The target was a DUF2288 domain-containing protein from Denitrificimonas caeni.

Target sequence: MSNEISDLYAQLLGQTARMSWAEIMPIFAKGMVLWVASDQDLVAVAEQIINDDKKTISALMQQKALHNLQDEQALDFQQRDPELWAVVVAPWLIVQERQNTTSH

Starting nanobody, numbered sequentially along the chain: QVQLVESGGGLVQPGRSLRLSCAASGYISNFFLMAWYRQAPGKQRELVASILSGGSPDYADSVKGRFTISRDNGKNTVYLQMNSLKPEDTAVYYCNVNSSDYWGQGTQVTVSS

Computed backbone of the complex, before any changes:
């Protein structure tokens, strides 16, 4: 049994950073933002994209756990300015909202 | 939402070629995953080929070496070049984007002598 993180995963984890919507918006305007559901491991998803694992990616998209960021979401992010975390898998920016179900 | 329009199907003899096209429209200008599926009578819909934006194509074993998936940058269009067609390729072909629940009418491909 092994809990070892791959070298790629560790590199992606180190490249994962908080970004504001203002920083993300120009990339969204180019159509290059992917959204990842909060119950997913953002770094693992990025790893699967780099590995070109279409079977895993298709399953995630079918579950609506991964998709192109949509206009309605972009408007929501602009209005709320939530905590967004991002990692680059060029040319894509992969973004996840940090959820806090106890806010307010 | 997403509209999908498949075209290019027809009746052809074994060994011939067809080129399918699918125009996808909606708010998204660059769908991340594009794919072709097919469904023969009495069978489940099956994945034929898929391609990520900027990625390499992947194929079902039954079509490797005969079919080529491609996509047109900026047009939200995916293609399937089908060479060396066999009777077992007879099906309605559907495109799909982002593994969504949206489907078009499909395009019929019939390979018969």
């Amino acid at each position: 049994m092994s809990n070892e993180i791959s070298d790629l995963y560790a590199q992606l984890l180190g490249q994962t950073a908080r970004m504001s919507w203002a920083e993300i918006m120009p990339i969204f305007a180019k159509g290059m933002v992917l959204w990842v559901a909060s119950d997913q491991d953002l770094v693992a998803v990025a790893e699967q994209i780099i590995n070109d694992d279409k079977k895993t990616i298709s399953a995630l998209m079918q579950q609506k756990a991964l998709h192109n960021l949509q206009d309605e979401q972009a408007l929501d992010f602009q209005q709320r300015d939530p905590e967004l975390w991002a990692v680059v898998v060029a040319p894509w920016l992969i973004v996840q909202e940090r959820q806090n179900t106890t806010s307010h | 939402q997403v509209q999908l329009v498949e075209s290019g199907g027809g009746l052809v003899q074994p060994g011939r070629s067809l080129r399918l096209s699918c125009a996808a429209s909606g708010y998204i200008s660059n769908f991340f995953l594009m794919a072709w599926y097919r469904q023969a009578p009495g069978k489940q819909r099956e994945l034929v080929a898929s391609i990520l934006s900027g990625g390499s194509p992947d194929y079902a074993d039954s079509v490797k070496g005969r079919f080529t998936i491609s996509r047109d940058n900026g047009k939200n269009t995916v293609y399937l070049q089908m060479n060396s067609l066999k009777p077992e390729d007879t099906a309605v072909y559907y495109c799909n984007v982002n593994s969504s629940d949206y489907w078009g009418q499909g395009t019929q491909v019939t390979v018969s002598s």

All structures and outcomes described here were computed rather than measured, with each replacement judged by how a model rated the predicted interface.

The first design changed leucine 33 to asparagine in the nanobody's CDR1, and computed binding fell far below that of the starting sequence, which served as the reference. Leu33 had rested against Ser58 and Met61 in a helix of the target. With Asn33, the model could not place the nanobody reliably, so there were no new contacts to compare. A polar amide was probably a poor substitute for leucine beside the greasy methionine side chain.

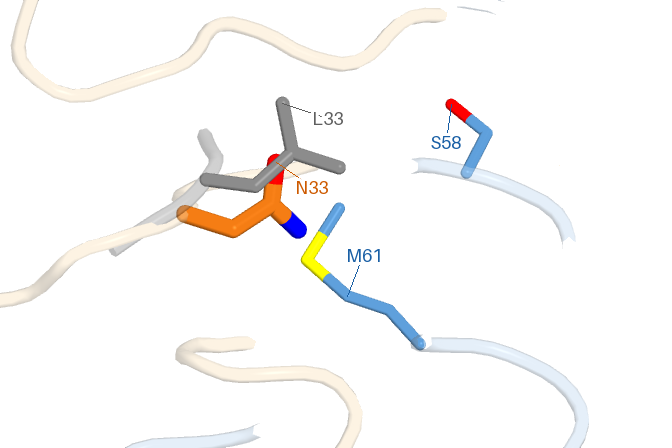
Leucine 33 to asparagine beside target Ser58 and Met61, with the old side chain in gray, the new one in orange and target residues in blue. In every panel, a dashed line is a polar contact in that particular model; some don't hold up in repeat predictions, and the text doesn't count them.

Replacing serine 99 with threonine in CDR3 also sent computed binding sharply down. Ser99 had hydrogen-bonded to both the backbone and side chain of target Ser58 while lying against Met61 and Gln62. The variant had no dependable binding position. Since threonine keeps the hydroxyl, its extra methyl group may have crowded the helix or turned that hydroxyl away from its partners.

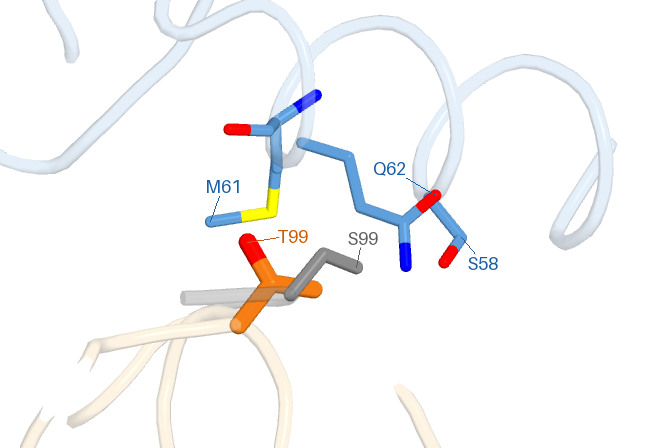
Serine 99 to threonine, with target Ser58, Met61 and Gln62.

Changing phenylalanine 31 to asparagine in CDR1 left computed binding about level. Both the ring and the amide only grazed target Asn68, which suggested that this side chain contributed little directly. The starting sequence remained the reference.

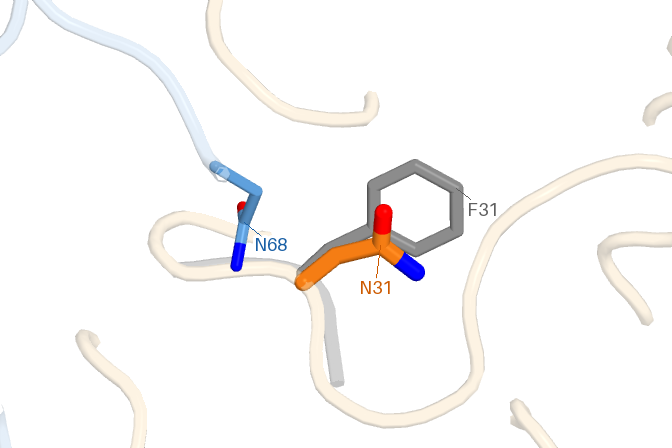
Phenylalanine 31 to asparagine near target Asn68.

With aspartate 58 changed to glutamate in CDR2, computed binding again held steady, and the replacement was not adopted. Either side chain lay against target Lys54. Glutamate kept a negative charge near the lysine, and its extra length appeared to be tolerated.

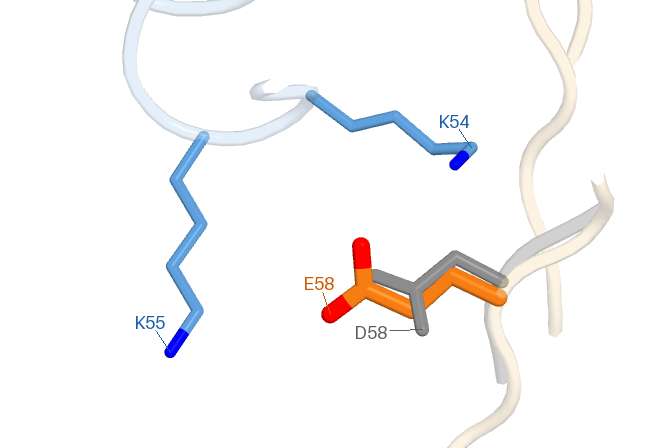
Aspartate 58 to glutamate, with target Lys54 and Lys55.

The next design took leucine 52 to glutamate in CDR2, and computed binding dropped steeply. Leu52 had been nestled against the target's Asp52, Lys54 and Ile57, whereas the variant could not be positioned with confidence. Although glutamate might in principle pair with the lysine, it would also bring a charge against the isoleucine and risk repulsion from the aspartate.

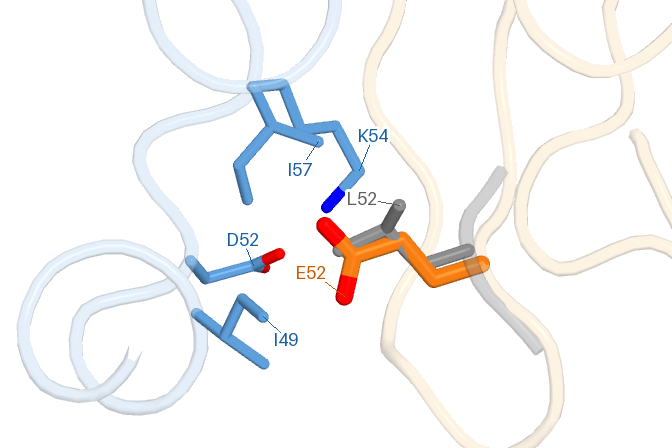
Leucine 52 to glutamate among target Ile49, Asp52, Lys54 and Ile57.

Computed binding went down when leucine 33 was replaced with alanine, though less severely than with asparagine. The predicted complex was again too uncertain to read. Alanine is nonpolar but probably too short to cover target Ser58 and Met61 as leucine had. Together, the two replacements suggested that this position needed both reach and hydrophobic character.

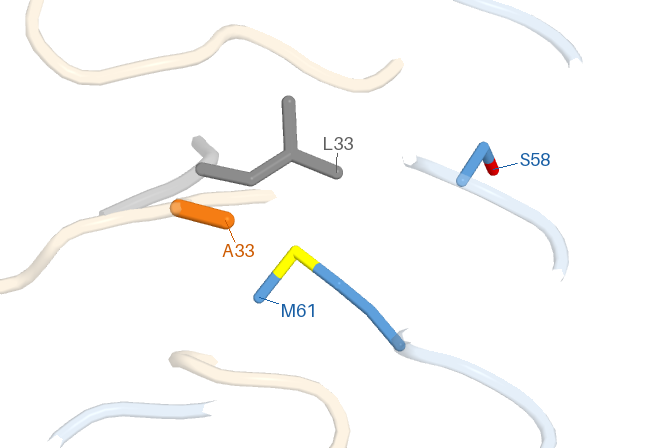
Leucine 33 to alanine beside target Ser58 and Met61.

Changing aspartate 58 to glutamine brought a large fall in computed binding. The nanobody's Asp58 had lain against target Lys54, and no trustworthy arrangement emerged for the variant. Glutamine is nearly the same size as the tolerated glutamate but is neutral, so the comparison pointed to negative charge as the important property.

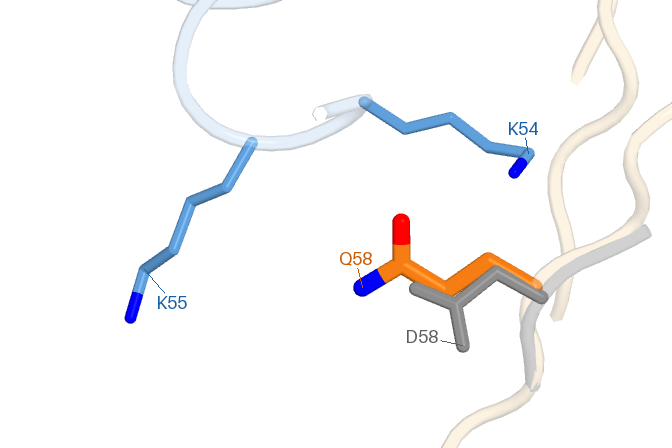
Aspartate 58 to glutamine, laid onto the earlier design's pose, with target Lys54 and Lys55.

Replacing leucine 52 with tyrosine lowered computed binding, by less than glutamate had. The model did not settle on a credible complex. The broad, rigid ring may have fitted poorly where leucine had met the target's Asp52, Lys54 and Ile57. With both a charged and an aromatic residue faring worse, a compact aliphatic side chain seemed the best match.

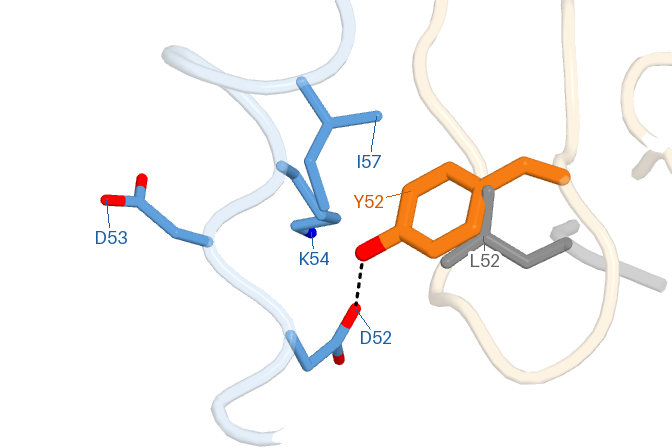
Leucine 52 to tyrosine, with target Asp52, Asp53, Lys54 and Ile57.

When isoleucine 51 was changed to leucine in CDR2, computed binding went up by a wide margin. The residue itself made only glancing contact with target Lys54, before and after, and the differences appeared elsewhere. In CDR1, Ser29 came to rest on target Asn68, and Asn30 formed hydrogen bonds to the backbone of target Lys30 and Gly31. Meanwhile the nanobody's Phe32 lost its backbone hydrogen bond to Asn68, Ser56 lost its side-chain bond to Asp52, and Ser99 moved off Met61.

Moving the branch point of the side chain may have altered packing within the nanobody and reseated its loops, but the contacts alone did not account for so large a gain. The Leu51 design became the reference.

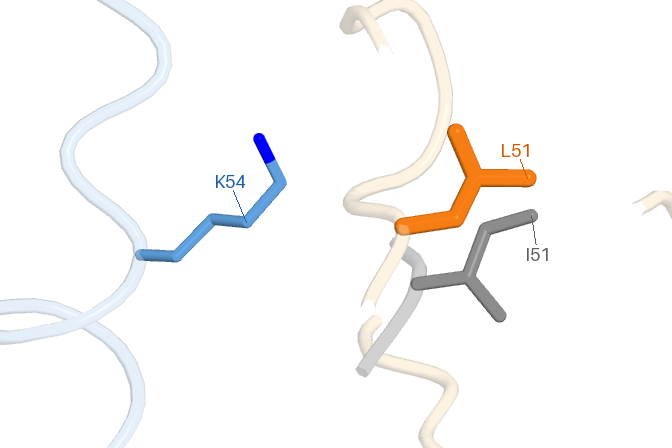
Isoleucine 51 to leucine near target Lys54.

On that background, serine 50 to glutamine made no real difference to computed binding and was set aside. This CDR2 serine had scarcely reached target Lys54, whereas the longer glutamine lay against it. There was apparently room for a larger residue, but the added contact brought no benefit.

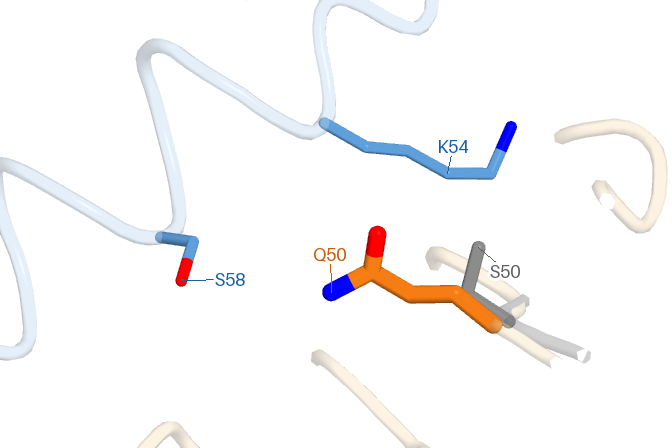
Serine 50 to glutamine, with target Lys54 and Ser58.

Changing phenylalanine 32 to threonine in CDR1 reduced computed binding. Phe32 had occupied a hydrophobic patch formed by the target's Leu34, Ile49, Ile57, Met61 and Trp92. Thr32 still touched Leu34, Met61 and Trp92 and added a hydrogen bond to Asn68, but it reached neither isoleucine. The nanobody's Ser53 also lost its hydrogen bond to Trp92. The new polar contact apparently could not make up for leaving the patch less well covered.

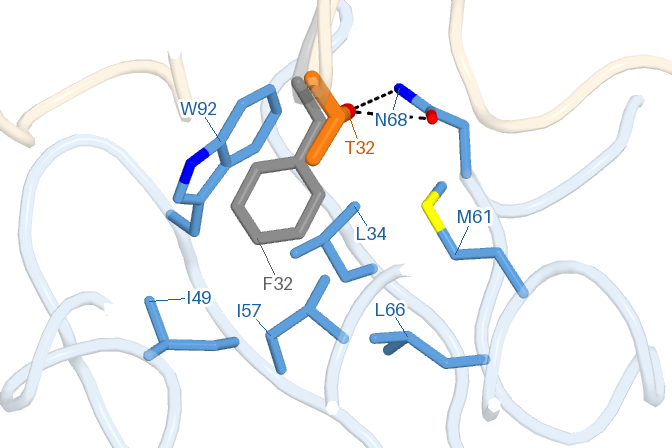
Phenylalanine 32 to threonine, with target Leu34, Ile49, Ile57, Met61, Leu66, Asn68 and Trp92.

Computed binding was essentially unchanged by serine 53 to leucine in CDR2. Ser53 had lain against target Trp92 and hydrogen-bonded to it. Leu53 kept the packing, bonded to Trp92 through its backbone and extended to target Pro91, while the nanobody's Phe32 picked up target Leu66. The site seemed to accept either a small polar or a larger nonpolar residue, and the reference kept its serine.

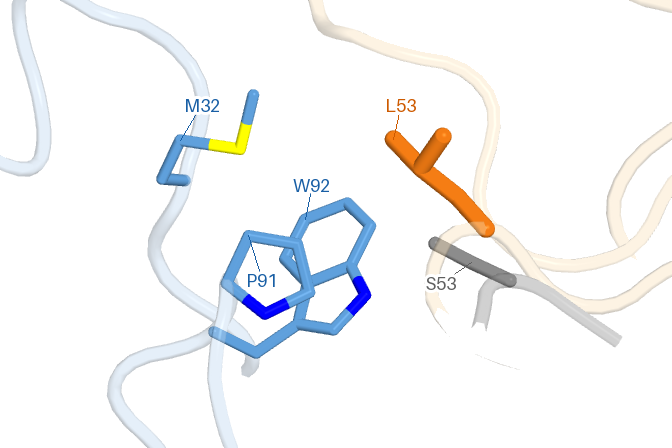
Serine 53 to leucine beside target Met32, Pro91 and Trp92.

Replacing phenylalanine 32 with isoleucine raised computed binding. Ile32 retained contact with the target's Leu34, Ile49, Met61 and Trp92 but gave up Ile57, and the nanobody's Asn30 lost its hydrogen bonds to the backbone of target Lys30 and Gly31. Fit may have mattered more than the extent of contact. Unlike the similarly branched threonine, isoleucine was wholly nonpolar and still reached Ile49, and it may have settled into the patch more easily than the ring. This design, carrying Ile32 and Leu51, became the reference.

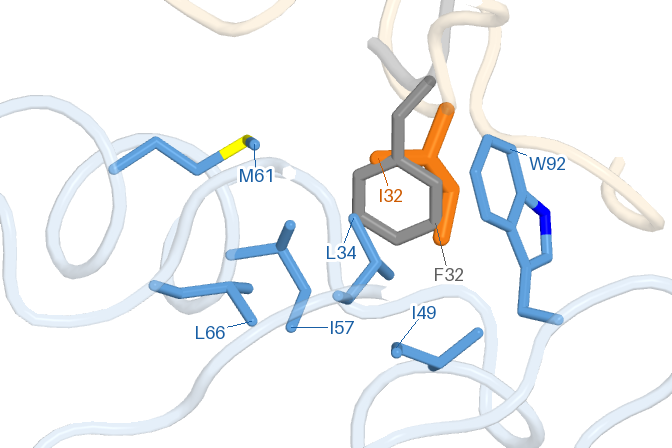
Phenylalanine 32 to isoleucine, with target Leu34, Ile49, Ile57, Met61, Leu66 and Trp92.

Asparagine 98 to aspartate in CDR3 left computed binding roughly where it was, and was not carried forward. Both residues lay against target Met61 and hydrogen-bonded to Asn68, consistent with their similar shapes and shared ability to accept a hydrogen bond. Elsewhere in the nanobody, Leu33 regained contact with Met61, while Ser53 and Ser99 no longer packed against target Trp92 and Gln62, respectively.

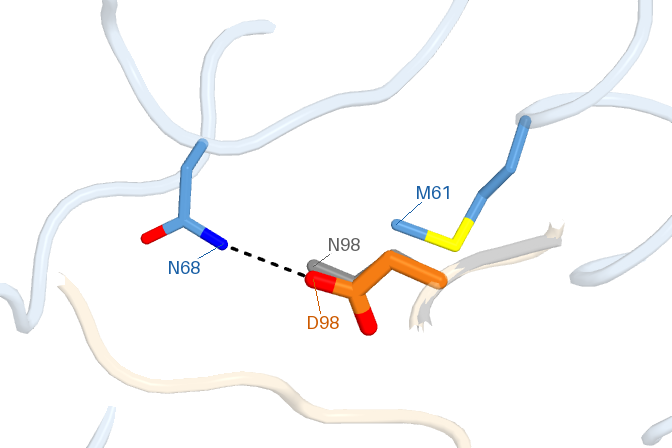
Asparagine 98 to aspartate, with target Met61 and Asn68.

With phenylalanine 31 changed to tryptophan, computed binding declined. In this reference, Phe31 only brushed target Trp92, and the larger ring did no more. The nanobody's Asn30 recovered its hydrogen bonds to the backbone of target Lys30 and Gly31, so those bonds were evidently no guarantee of a better outcome. The contacts did not explain the decline.

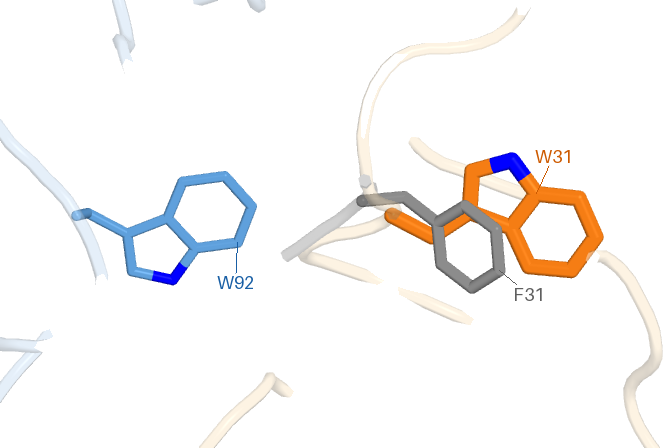
Phenylalanine 31 to tryptophan near target Trp92.

Changing aspartate 58 to valine drove computed binding far down. By this stage the nanobody's Asp58 formed a salt bridge with target Lys54, whereas valine could only lie against the lysine. Binder Ile32 also lost target Ile49, and Ser53 lost its hydrogen bond to Trp92. A new bond from Asn30 to the backbone of target Gly31 and contact between Leu33 and Lys54 did not compensate. Alongside the glutamate and glutamine designs, this strengthened the inference that the position needed an acid.

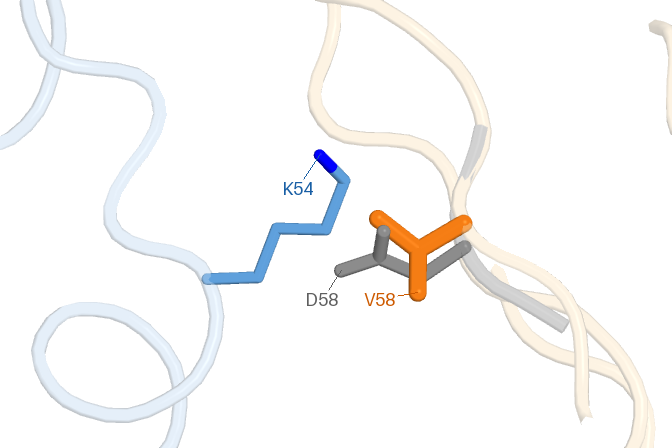
Aspartate 58 to valine beside target Lys54.

Computed binding rose when phenylalanine 31 was replaced with tyrosine. Like phenylalanine, Tyr31 made only marginal contact with target Trp92. Its neighbor Asn30 shifted away from the target's Met32 and Trp92 and onto Gly31. A small adjustment of CDR1 may have been responsible, but the contacts gave no clear reason why tyrosine helped where tryptophan had hurt. Tyr31 joined Ile32 and Leu51 in the new reference.

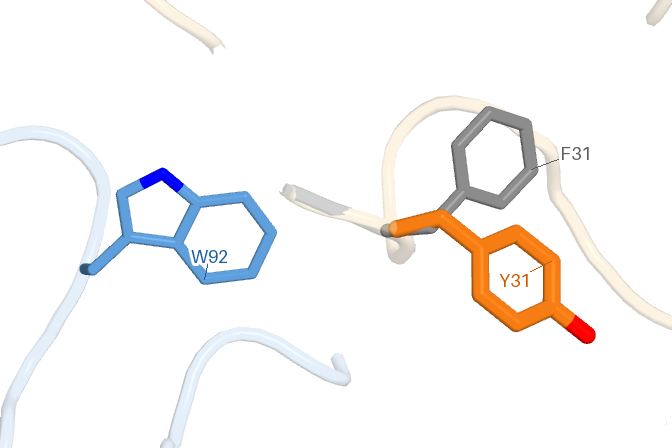
Phenylalanine 31 to tyrosine near target Trp92.

Glycine 55 to lysine in CDR2 had no appreciable effect on computed binding. Gly55 had hardly touched target Asp52, while the lysine lay against the target's Ile50 and Asp52 and hydrogen-bonded to the Ile50 backbone. In the same loop, Leu52 lost target Ile57, and Ser53 lost both its packing and its hydrogen bond with Trp92. The gains and losses may have cancelled, and the reference stood.

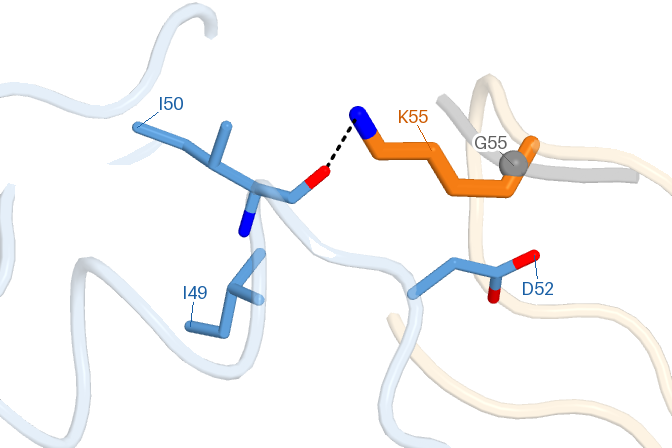
Glycine 55 to lysine, with target Ile49, Ile50 and Asp52.

The best design overall combined phenylalanine 31 to tyrosine, phenylalanine 32 to isoleucine and isoleucine 51 to leucine. Its computed binding was far above that of the starting nanobody, and its interface was predicted with confidence.

Its sequence was: QVQLVESGGGLVQPGRSLRLSCAASGYISNYILMAWYRQAPGKQRELVASLLSGGSPDYADSVKGRFTISRDNGKNTVYLQMNSLKPEDTAVYYCNVNSSDYWGQGTQVTVSS

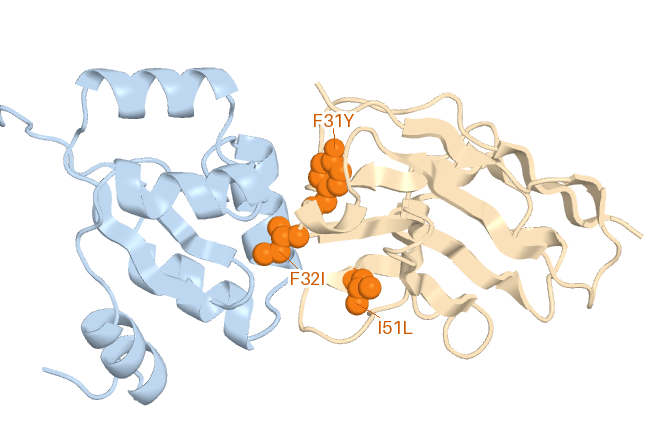
The whole final complex, with the target in pale blue, the nanobody in pale orange and the side chains that differ from the start as orange spheres.

On this target, the predictions favored a hydrophobic center held by medium-sized aliphatic side chains. The nanobody's Ile32 covered the target's Leu34, Ile49, Met61 and Trp92, its Leu52 met Ile49, Asp52, Lys54 and Ile57, and its Leu33 lay against the helix at Ser58. Around that center, they favored an acid at binder position 58, facing target Lys54, and a serine at position 99 to hydrogen-bond with target Ser58.

The remaining polar contacts in the model ran from binder Asn98 and the Asn30 backbone to target Asn68, from Ser53 to Trp92, from the Ser56 backbone to Asp52 and Lys54, and from Asp101 to Lys64 as a salt bridge. Of these binder positions, only 53 and 98 were varied, and they tolerated leucine and aspartate, respectively. Leucine at 51 and tyrosine at 31 were preferred despite hardly touching the target, so residues beside the contact positions also deserved attention.

The predictions argued against small or polar residues at binder positions 32 and 33, glutamate or tyrosine at 52, a neutral residue at 58, threonine at 99 and tryptophan at 31. Extra contacts from positions 50, 53 and 55 brought no computed gain, so the model appeared to reward a well-fitted hydrophobic center and a charge partner for target Lys54 more than a larger footprint.